How does a small protein grip a surface on which acids, bases and aromatic rings lie side by side, many of them on loops? Each charge it covers needs a partner to make up for lost water, and each ring needs something to lie against. That was the problem posed by this site on a contact-dependent growth inhibition system immunity protein from Micromonospora.

The target had this sequence: MATIEQLERDVWPDPGPDDTSLIRRCTELRRKPVAEFTVEDLRIMLGQQIGVSVLLPLAVQVLLRDPLAEGDYYPGDLLRNVLRLPDSEWSSLRTERKRLASVLAQLVAGPPFSDPDLKPRDLNRELRDVMMRFVADESGSRSIRRAEVRGQRSKGSSRGR

The starting design was an 89-residue minibinder: GIEELLEILKILLEMVQNSPDFDGDLREDTVGNIRLQIDNSEEFLSEESTEEDEKSHYKLVLKFIRKILAIMKRAKREKEEREAEEGGQ

Folding the sequences together gives this model.
Amino acid sequence: MATIEQLERDVWPDPGPDDTSLIRRCTELRRKPVAEFTVEDLRIMLGQQIGVSVLLPLAVQVLLRDPLAEGDYYPGDLLRNVLRLPDSEWSSLRTERKRLASVLAQLVAGPPFSDPDLKPRDLNRELRDVMMRFVADESGSRSIRRAEVRGQRSKGSSRGR
Amino acid sequence: GIEELLEILKILLEMVQNSPDFDGDLREDTVGNIRLQIDNSEEFLSEESTEEDEKSHYKLVLKFIRKILAIMKRAKREKEEREAEEGGQ
Repeated sequence: MATIEQLERDVWPDPGPDDTSLIRRCTELRRKPVAEFTVEDLRIMLGQQIGVSVLLPLAVQVLLRDPLAEGDYYPGDLLRNVLRLPDSEWSSLRTERKRLASVLAQLVAGPPFSDPDLKPRDLNRELRDVMMRFVADESGSRSIRRAEVRGQRSKGSSRGR
Repeated sequence: GIEELLEILKILLEMVQNSPDFDGDLREDTVGNIRLQIDNSEEFLSEESTEEDEKSHYKLVLKFIRKILAIMKRAKREKEEREAEEGGQ
């Protein structure tokens, strides 16, 4: 029932004759009930970074069940678009980010995939790279936070001034 | 084999790059995804592989090719529908 247009309270103008087919499709998808979104709908919108606050939580639920969910192109084409989103889009979804990173770490470690014919070598290089970076960034975030806590304690000892 | 599918991917890339049925955004998206698959298949061919790995990769690329052909058909249909609406008034 709810649409991105309604949830964002932002009505895009109807597309004109000079708008691309991708802009026309995104405008239509902003008016589509989010409960009816397909994997391809999510792939398109998140690739264009449209409706991200609404759609990212939904896409994560899809990817937690099937990280290689496939839109119109290849296994993991939704995942690729999700993993390329700016880090700021995850600020309110830290738990979801950790869960996704955990699933991806298992996937990188090796099969089985949900499709038994799919092998790790069948994933394109960019997808493999963004997956590994996403997983590493989650681990590195923990290390950075520990360093920041120690730095705060050092600041507290500046009373010699 | 996979070499033949790779040649087909390169032909599809050229066709999409030059097709009047694609607007700039759709063309960029489709070209980008074809290039990713070309890179993936070139990497596959550069390494040793088992017969099972070759079968898996072949099926994947063939399925991808069918998806690109479907996108091309849809782009042509949507272009024709827009032109009919403009000219049919």

Every structure and binding outcome here was predicted by computer, and none was measured. A script chose the replacements, making each mutant from the best design so far, which I will call the incumbent. At the outset, the binder met the target mainly through its second and third helices and the adjoining loops.

The first mutant changed K to E at position 67, in the third helix. The lysine had formed a salt bridge with target E70, hydrogen-bonded to the backbone of G71 and rested against D72 and Y73. Set against the starting design, its predicted affinity came out far behind. No reliable bound arrangement emerged, plausibly because a carboxylate now faced the target's acidic E70 and D72.

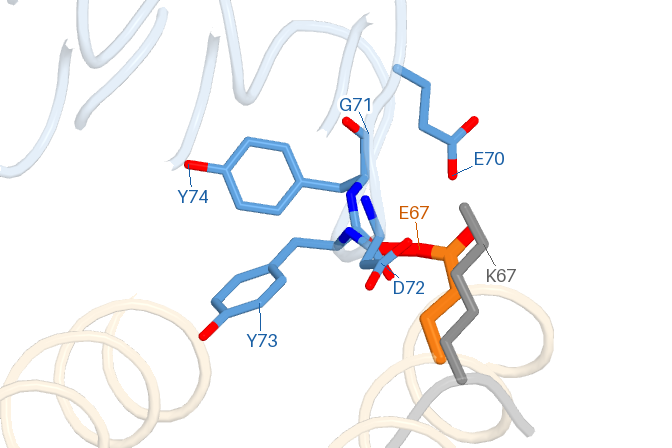
K to E at position 67 beside target E70, D72 and Y73, with the old side chain gray, the new one orange and the target's residues blue. Only one of the repeated predictions is pictured each time, with dashes for its possible hydrogen bonds; the text follows the consensus of the predictions, so the two can differ.

Next came D to E at position 23, F to M at position 44 and R to G at position 74. The aspartate had hydrogen-bonded to target S21, the phenylalanine had lain against R121, and the arginine had paired with D72. Together, the replacements were predicted to make a much looser binder. The mutant could not be placed with confidence, so there were no contacts from which to apportion blame.

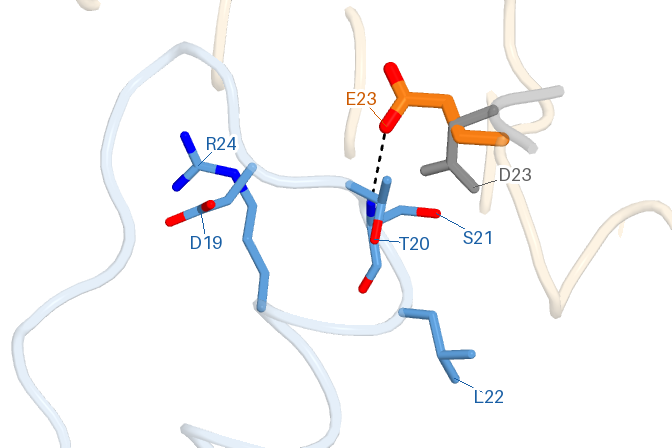
D to E at position 23, near target T20, S21 and L22.

The third mutant combined D to E at position 53 with K to R at position 63, where the old residues had formed salt bridges with target R121 and E70, respectively. With these made, the design was expected to bind better, and it became the incumbent, carrying both forward. The new residues kept the same partners. Longer side chains may have reached them more comfortably, but the contacts did not explain the gain.

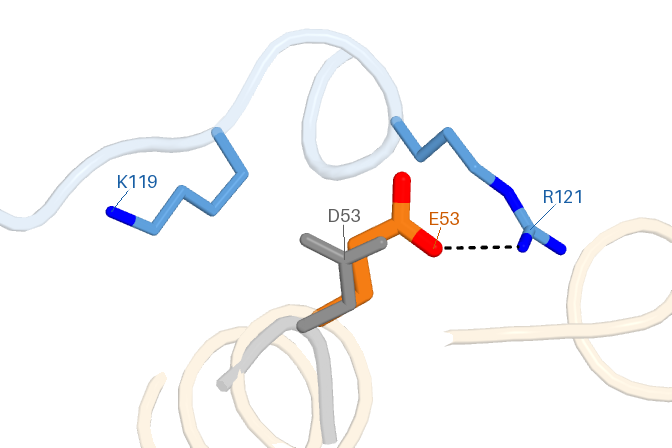
D to E at position 53, with target K119 and R121.

Then D to E at position 23 was tried alone. From its loop, the aspartate had touched target T20 and hydrogen-bonded to the side chain and backbone of S21. Predicted affinity after this replacement was sharply reduced. The glutamate still touched T20 but let go of S21, while binder D25 lost its hold on target T20 and binder D29 its hydrogen bond to target Y73. With the charge unchanged, one extra methylene had apparently spoiled a close geometric fit.

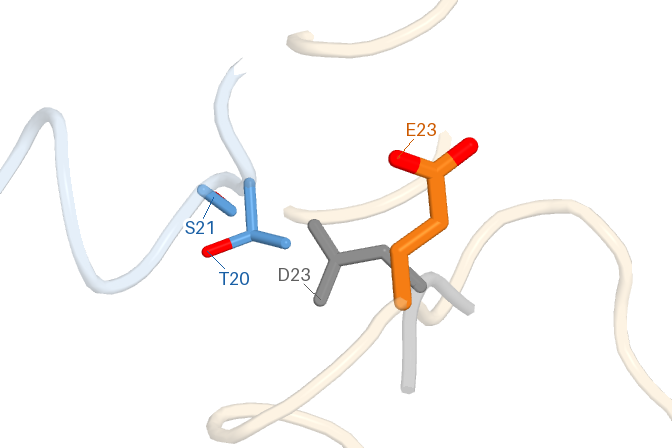
D to E at position 23, with target T20 and S21.

The next mutant carried D to N at position 21, E to A at position 28 and L to Y at position 60. Only the leucine had made steady contact, against target P75 and D122. In the prediction the combination seemed to help, and all three replacements passed into a new incumbent. The tyrosine kept those neighbours and also reached target L118, although binder N33 lost target Y74. The larger ring perhaps filled the space better, but this mutant alone could not assign the credit.

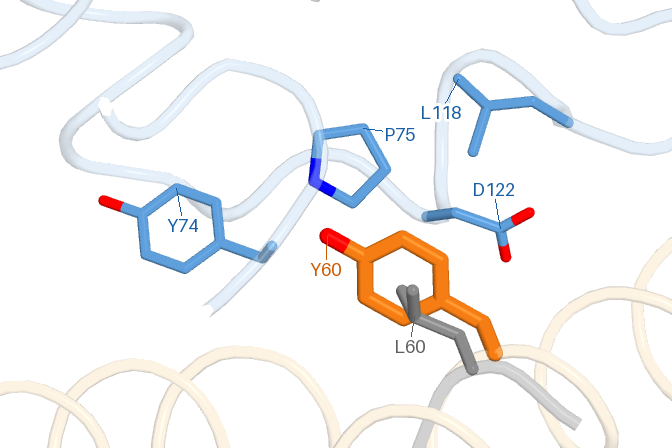
L to Y at position 60, among target Y74, P75, L118 and D122.

D to I at position 25, N to S at position 33 and K to R at position 67 followed. On the target, the aspartate had contacted T20 and L22, the asparagine Y73, and the lysine E70, G71 and Y73. Once these were in the sequence, computed affinity was about unchanged, and the incumbent stayed. The isoleucine lay against target L22 and Q48, the serine touched Y73 and Y74, and the arginine kept the E70 salt bridge while moving its backbone bond to D72. Gains and losses may have cancelled, with the positive charge at position 67 preserved.

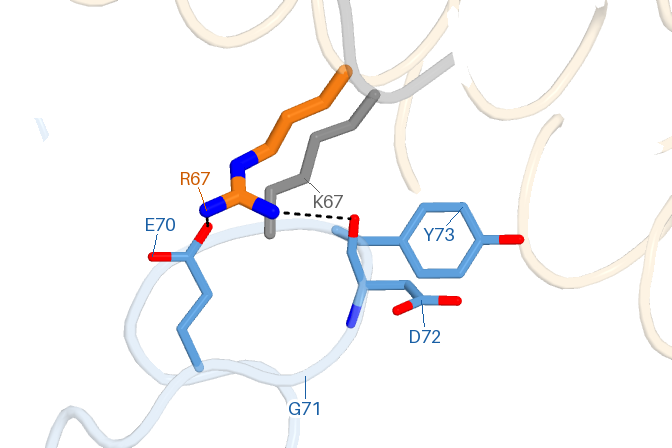
K to R at position 67, alongside target E70, G71, D72 and Y73.

Another mutant joined D to M at position 23, E to R at position 47 and E to I at position 52. The old residues had, in turn, bonded to target S21, paired with R121 and grazed K119. Its modelled affinity fell far behind the incumbent's. The methionine held S21 only through its own backbone, and the other new residues found no steady partner. Losing polar contacts in separate parts of the interface probably accounted for the fall.

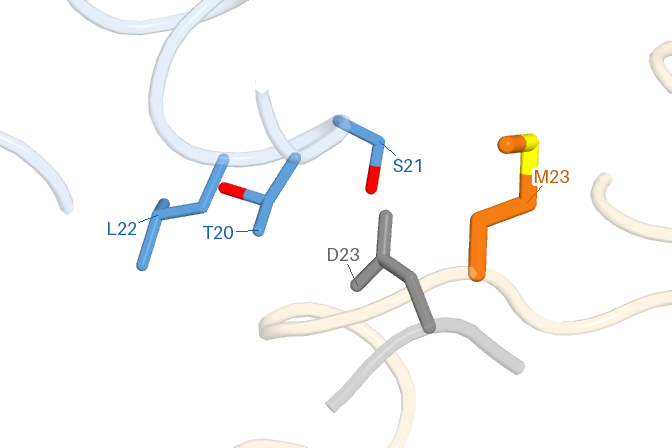
D to M at position 23, next to target T20, S21 and L22.

In the second helix, L to F at position 36 replaced a leucine that had leaned on target R80. By prediction, this made the binder much looser than the incumbent. Yet the ring touched more of the target, spanning Y74, R80, N124, E126 and L127. Elsewhere, binder D29 lost target Y73, binder E43 lost its salt bridge to target R128, and binder D39 came close to the like charge of target E126. The added bulk seems to have won local contacts by disturbing the wider fit.

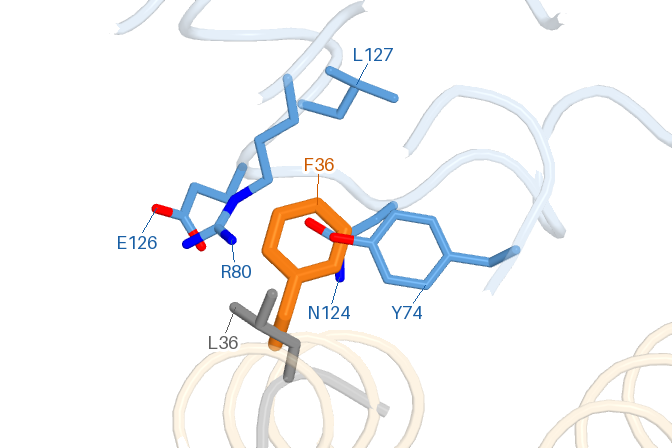
L to F at position 36, among target Y74, R80, N124, E126 and L127.

D to N at position 23 was then paired with K to L at position 67, altering the residues that had held target S21 and the E70 loop. With this pair, the design was expected to bind far worse. No trustworthy complex was obtained. Each replacement removed a charge, and leucine could offer neither a salt bridge nor a side-chain hydrogen bond, but either could have been responsible.

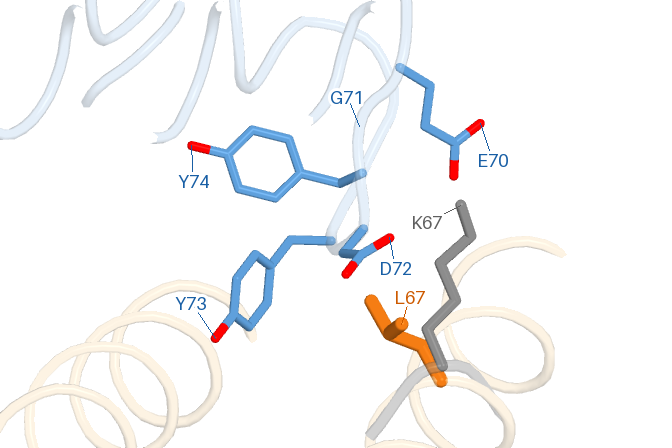
K to L at position 67 near target E70, D72 and Y73, with the mutant laid onto the earlier design's pose.

The following mutant took E to R at position 47 and E to L at position 53. Both glutamates had formed salt bridges with target R121. Computed affinity afterwards was reduced. The new arginine only brushed target D122, and the leucine made no lasting contact, which suggested that the acids around R121 had been useful, at least as a pair.

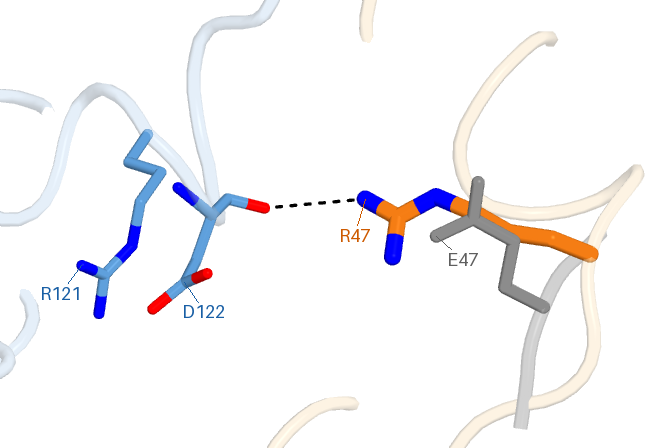
E to R at position 47, with target R121 and D122.

Then came F to E at position 44 and Y to A at position 60. The phenylalanine had held target R121 by packing and through its own backbone, while the tyrosine had covered P75, L118 and D122. The change seemed to hurt predicted binding badly. It left no dependable structure to inspect, though removing both rings presumably stripped away much of the packing in this region.

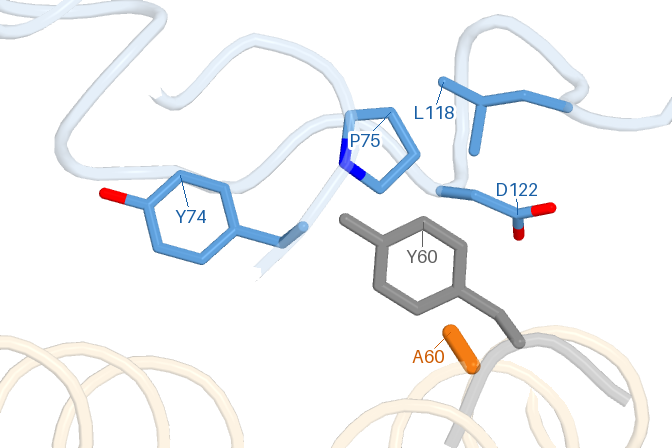
Y to A at position 60, facing target Y74, P75, L118 and D122.

R to E at position 74 reversed the charge of a third-helix residue that had paired with target D72. Once it was in the sequence, expected affinity was lower. The glutamate had no steady contact and nothing else shifted, so the missing salt bridge, perhaps with some repulsion, was the likely cause.

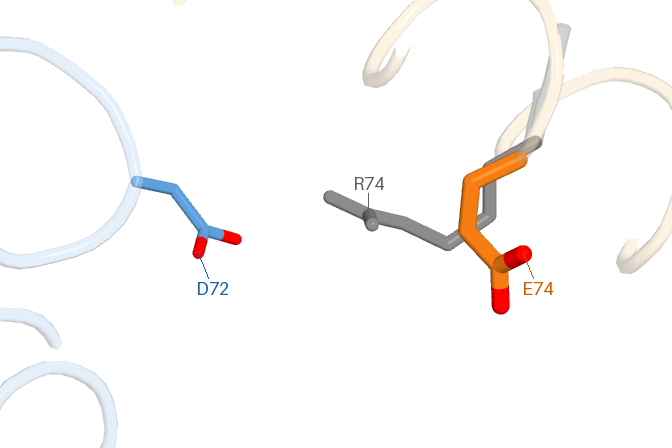
R to E at position 74, opposite target D72.

The next combination was D to Q at position 23, E to N at position 52 and E to L at position 53. On the target, the old residues had bonded to S21, skimmed K119 and paired with R121. Against the incumbent, predicted affinity came out far behind. The glutamine bonded to S21 only through its own backbone, the asparagine had no steady partner, and the leucine settled against target D122. Binder N40, E43 and F44 also lost polar contacts, so the damage appeared to spread beyond the replaced positions.

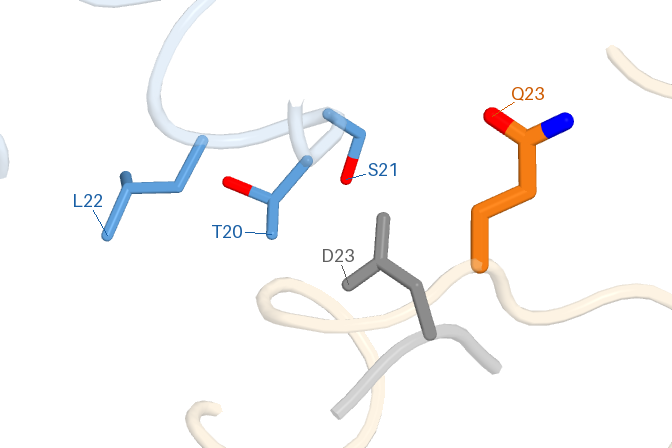
D to Q at position 23, beside target T20, S21 and L22.

D to S at position 29 arrived together with K to E at position 67. The aspartate had paired with target R43 and bonded to Y73, and the lysine had engaged the E70 loop. The result was computed to be a far looser binder, with no credible bound arrangement. The same charge reversal at position 67 had been enough to do this in the starting design, so the serine's own effect remained unknown.

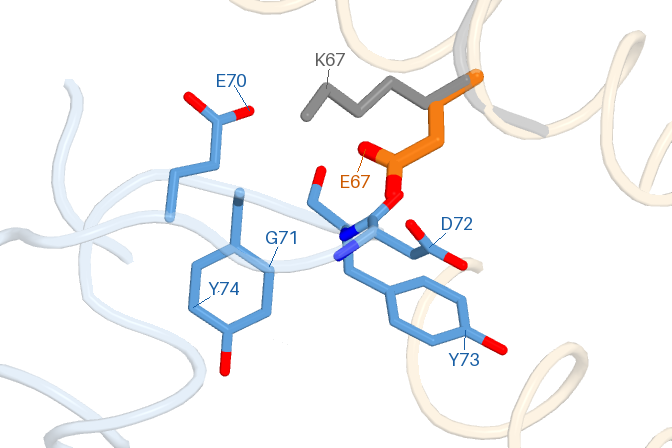
K to E at position 67 near target E70, D72 and Y73, with the mutant superimposed on the earlier design's pose.

Y to L at position 60 restored the original residue where the tyrosine had touched target P75, L118 and D122. With that done, the design was predicted to bind worse. The leucine kept P75 and D122 but fell short of L118, and binder N33 regained target Y74. Because binder N21 and A28 remained, this isolated the tyrosine as a contributor, probably through its longer reach.

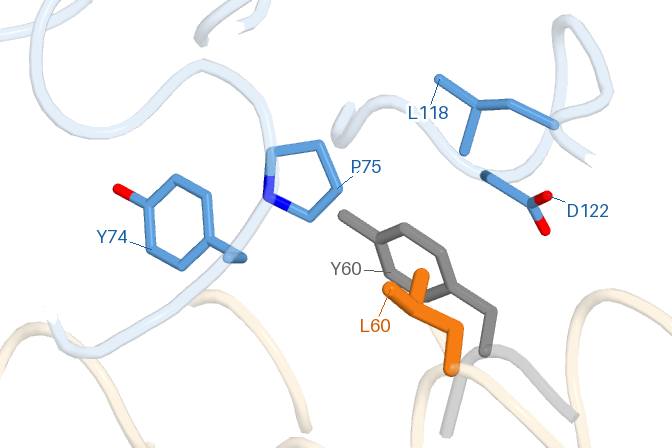
Y to L at position 60, with target Y74, P75, L118 and D122.

D to E at position 29 lengthened a second-helix acid that had formed a salt bridge with target R43 and had both touched and hydrogen-bonded to Y73. Predicted affinity after the replacement was improved, and this mutant became the incumbent. The glutamate kept the salt bridge and the packing but gave up the hydrogen bond. It may have met R43 at a better angle, though the contacts alone did not show why it gained.

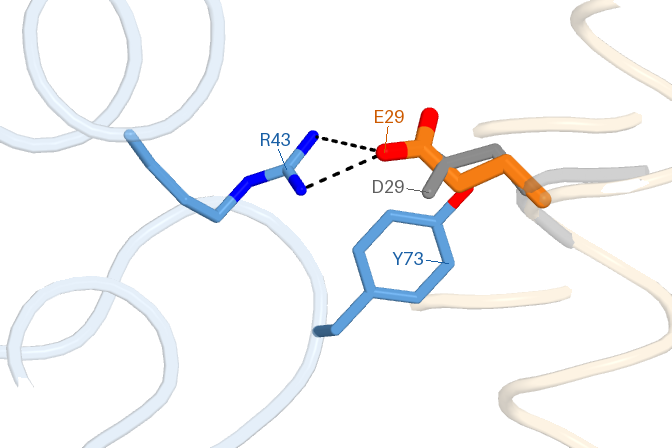
D to E at position 29, with target R43 and Y73.

R to K at position 63 put lysine back where arginine had paired with target E70. The change seemed to do essentially nothing to modelled affinity, and the incumbent kept its arginine. Lysine made the same salt bridge, although binder E52 lost its contact with target K119. Either cation apparently served, which hinted that the earlier gain from changing positions 53 and 63 owed more to the glutamate at 53.

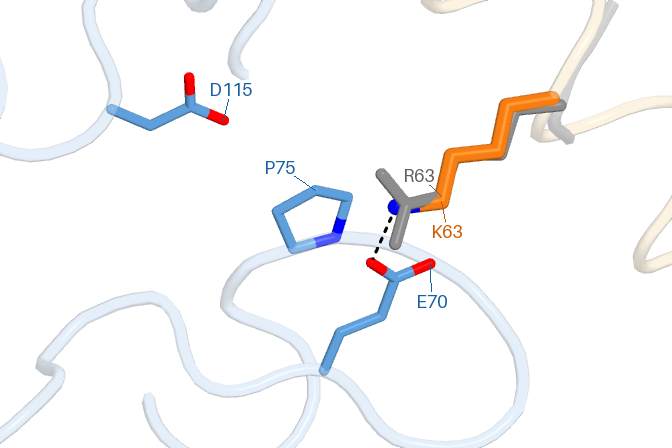
R to K at position 63, near target E70, P75 and D115.

The best design overall therefore carried D to N at position 21, E to A at position 28, D to E at positions 29 and 53, L to Y at position 60 and K to R at position 63. It was predicted to bind far better than the start, with a confidently modelled interface.

Its sequence was: GIEELLEILKILLEMVQNSPNFDGDLRAETVGNIRLQIDNSEEFLSEESTEEEEKSHYKYVLRFIRKILAIMKRAKREKEEREAEEGGQ

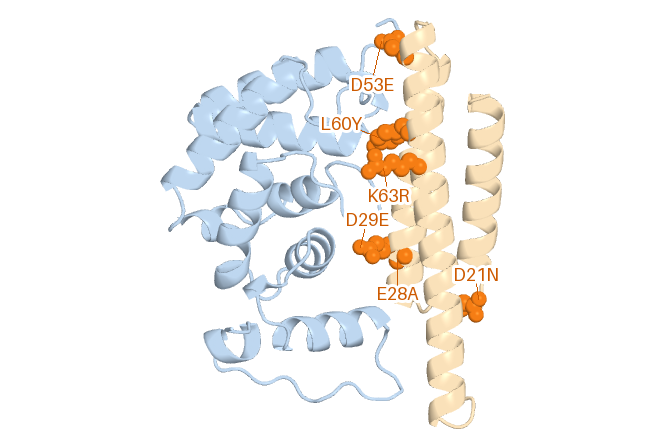
The whole final complex, with the target pale blue, the binder pale orange and the side chains that differ from the start as orange spheres.

So what did this target want from a binder? The predictions favored charges matched patch by patch. Facing target E70 and D72, they favored cations at binder positions 63, 67 and 74, with lysine or arginine acceptable at 63 and apparently at 67. Around target R121, they favored glutamates at binder positions 47 and 53. Length mattered too: the short aspartate was preferred at position 23, against target S21, and the longer glutamate at 29, against target R43.

For packing, the predictions favored tyrosine at binder position 60, reaching target L118, and leucine over phenylalanine at 36. Binder F64, I68 and I71 lay against target Y73 but were never varied, and binder F44 was never replaced alone, so their importance remained an inference. The things to avoid, by these predictions, were an acid at 67 or 74, a bulky ring at 36, a smaller side chain at 60, stripping the acids from around target R121, and giving up the aspartate at 23.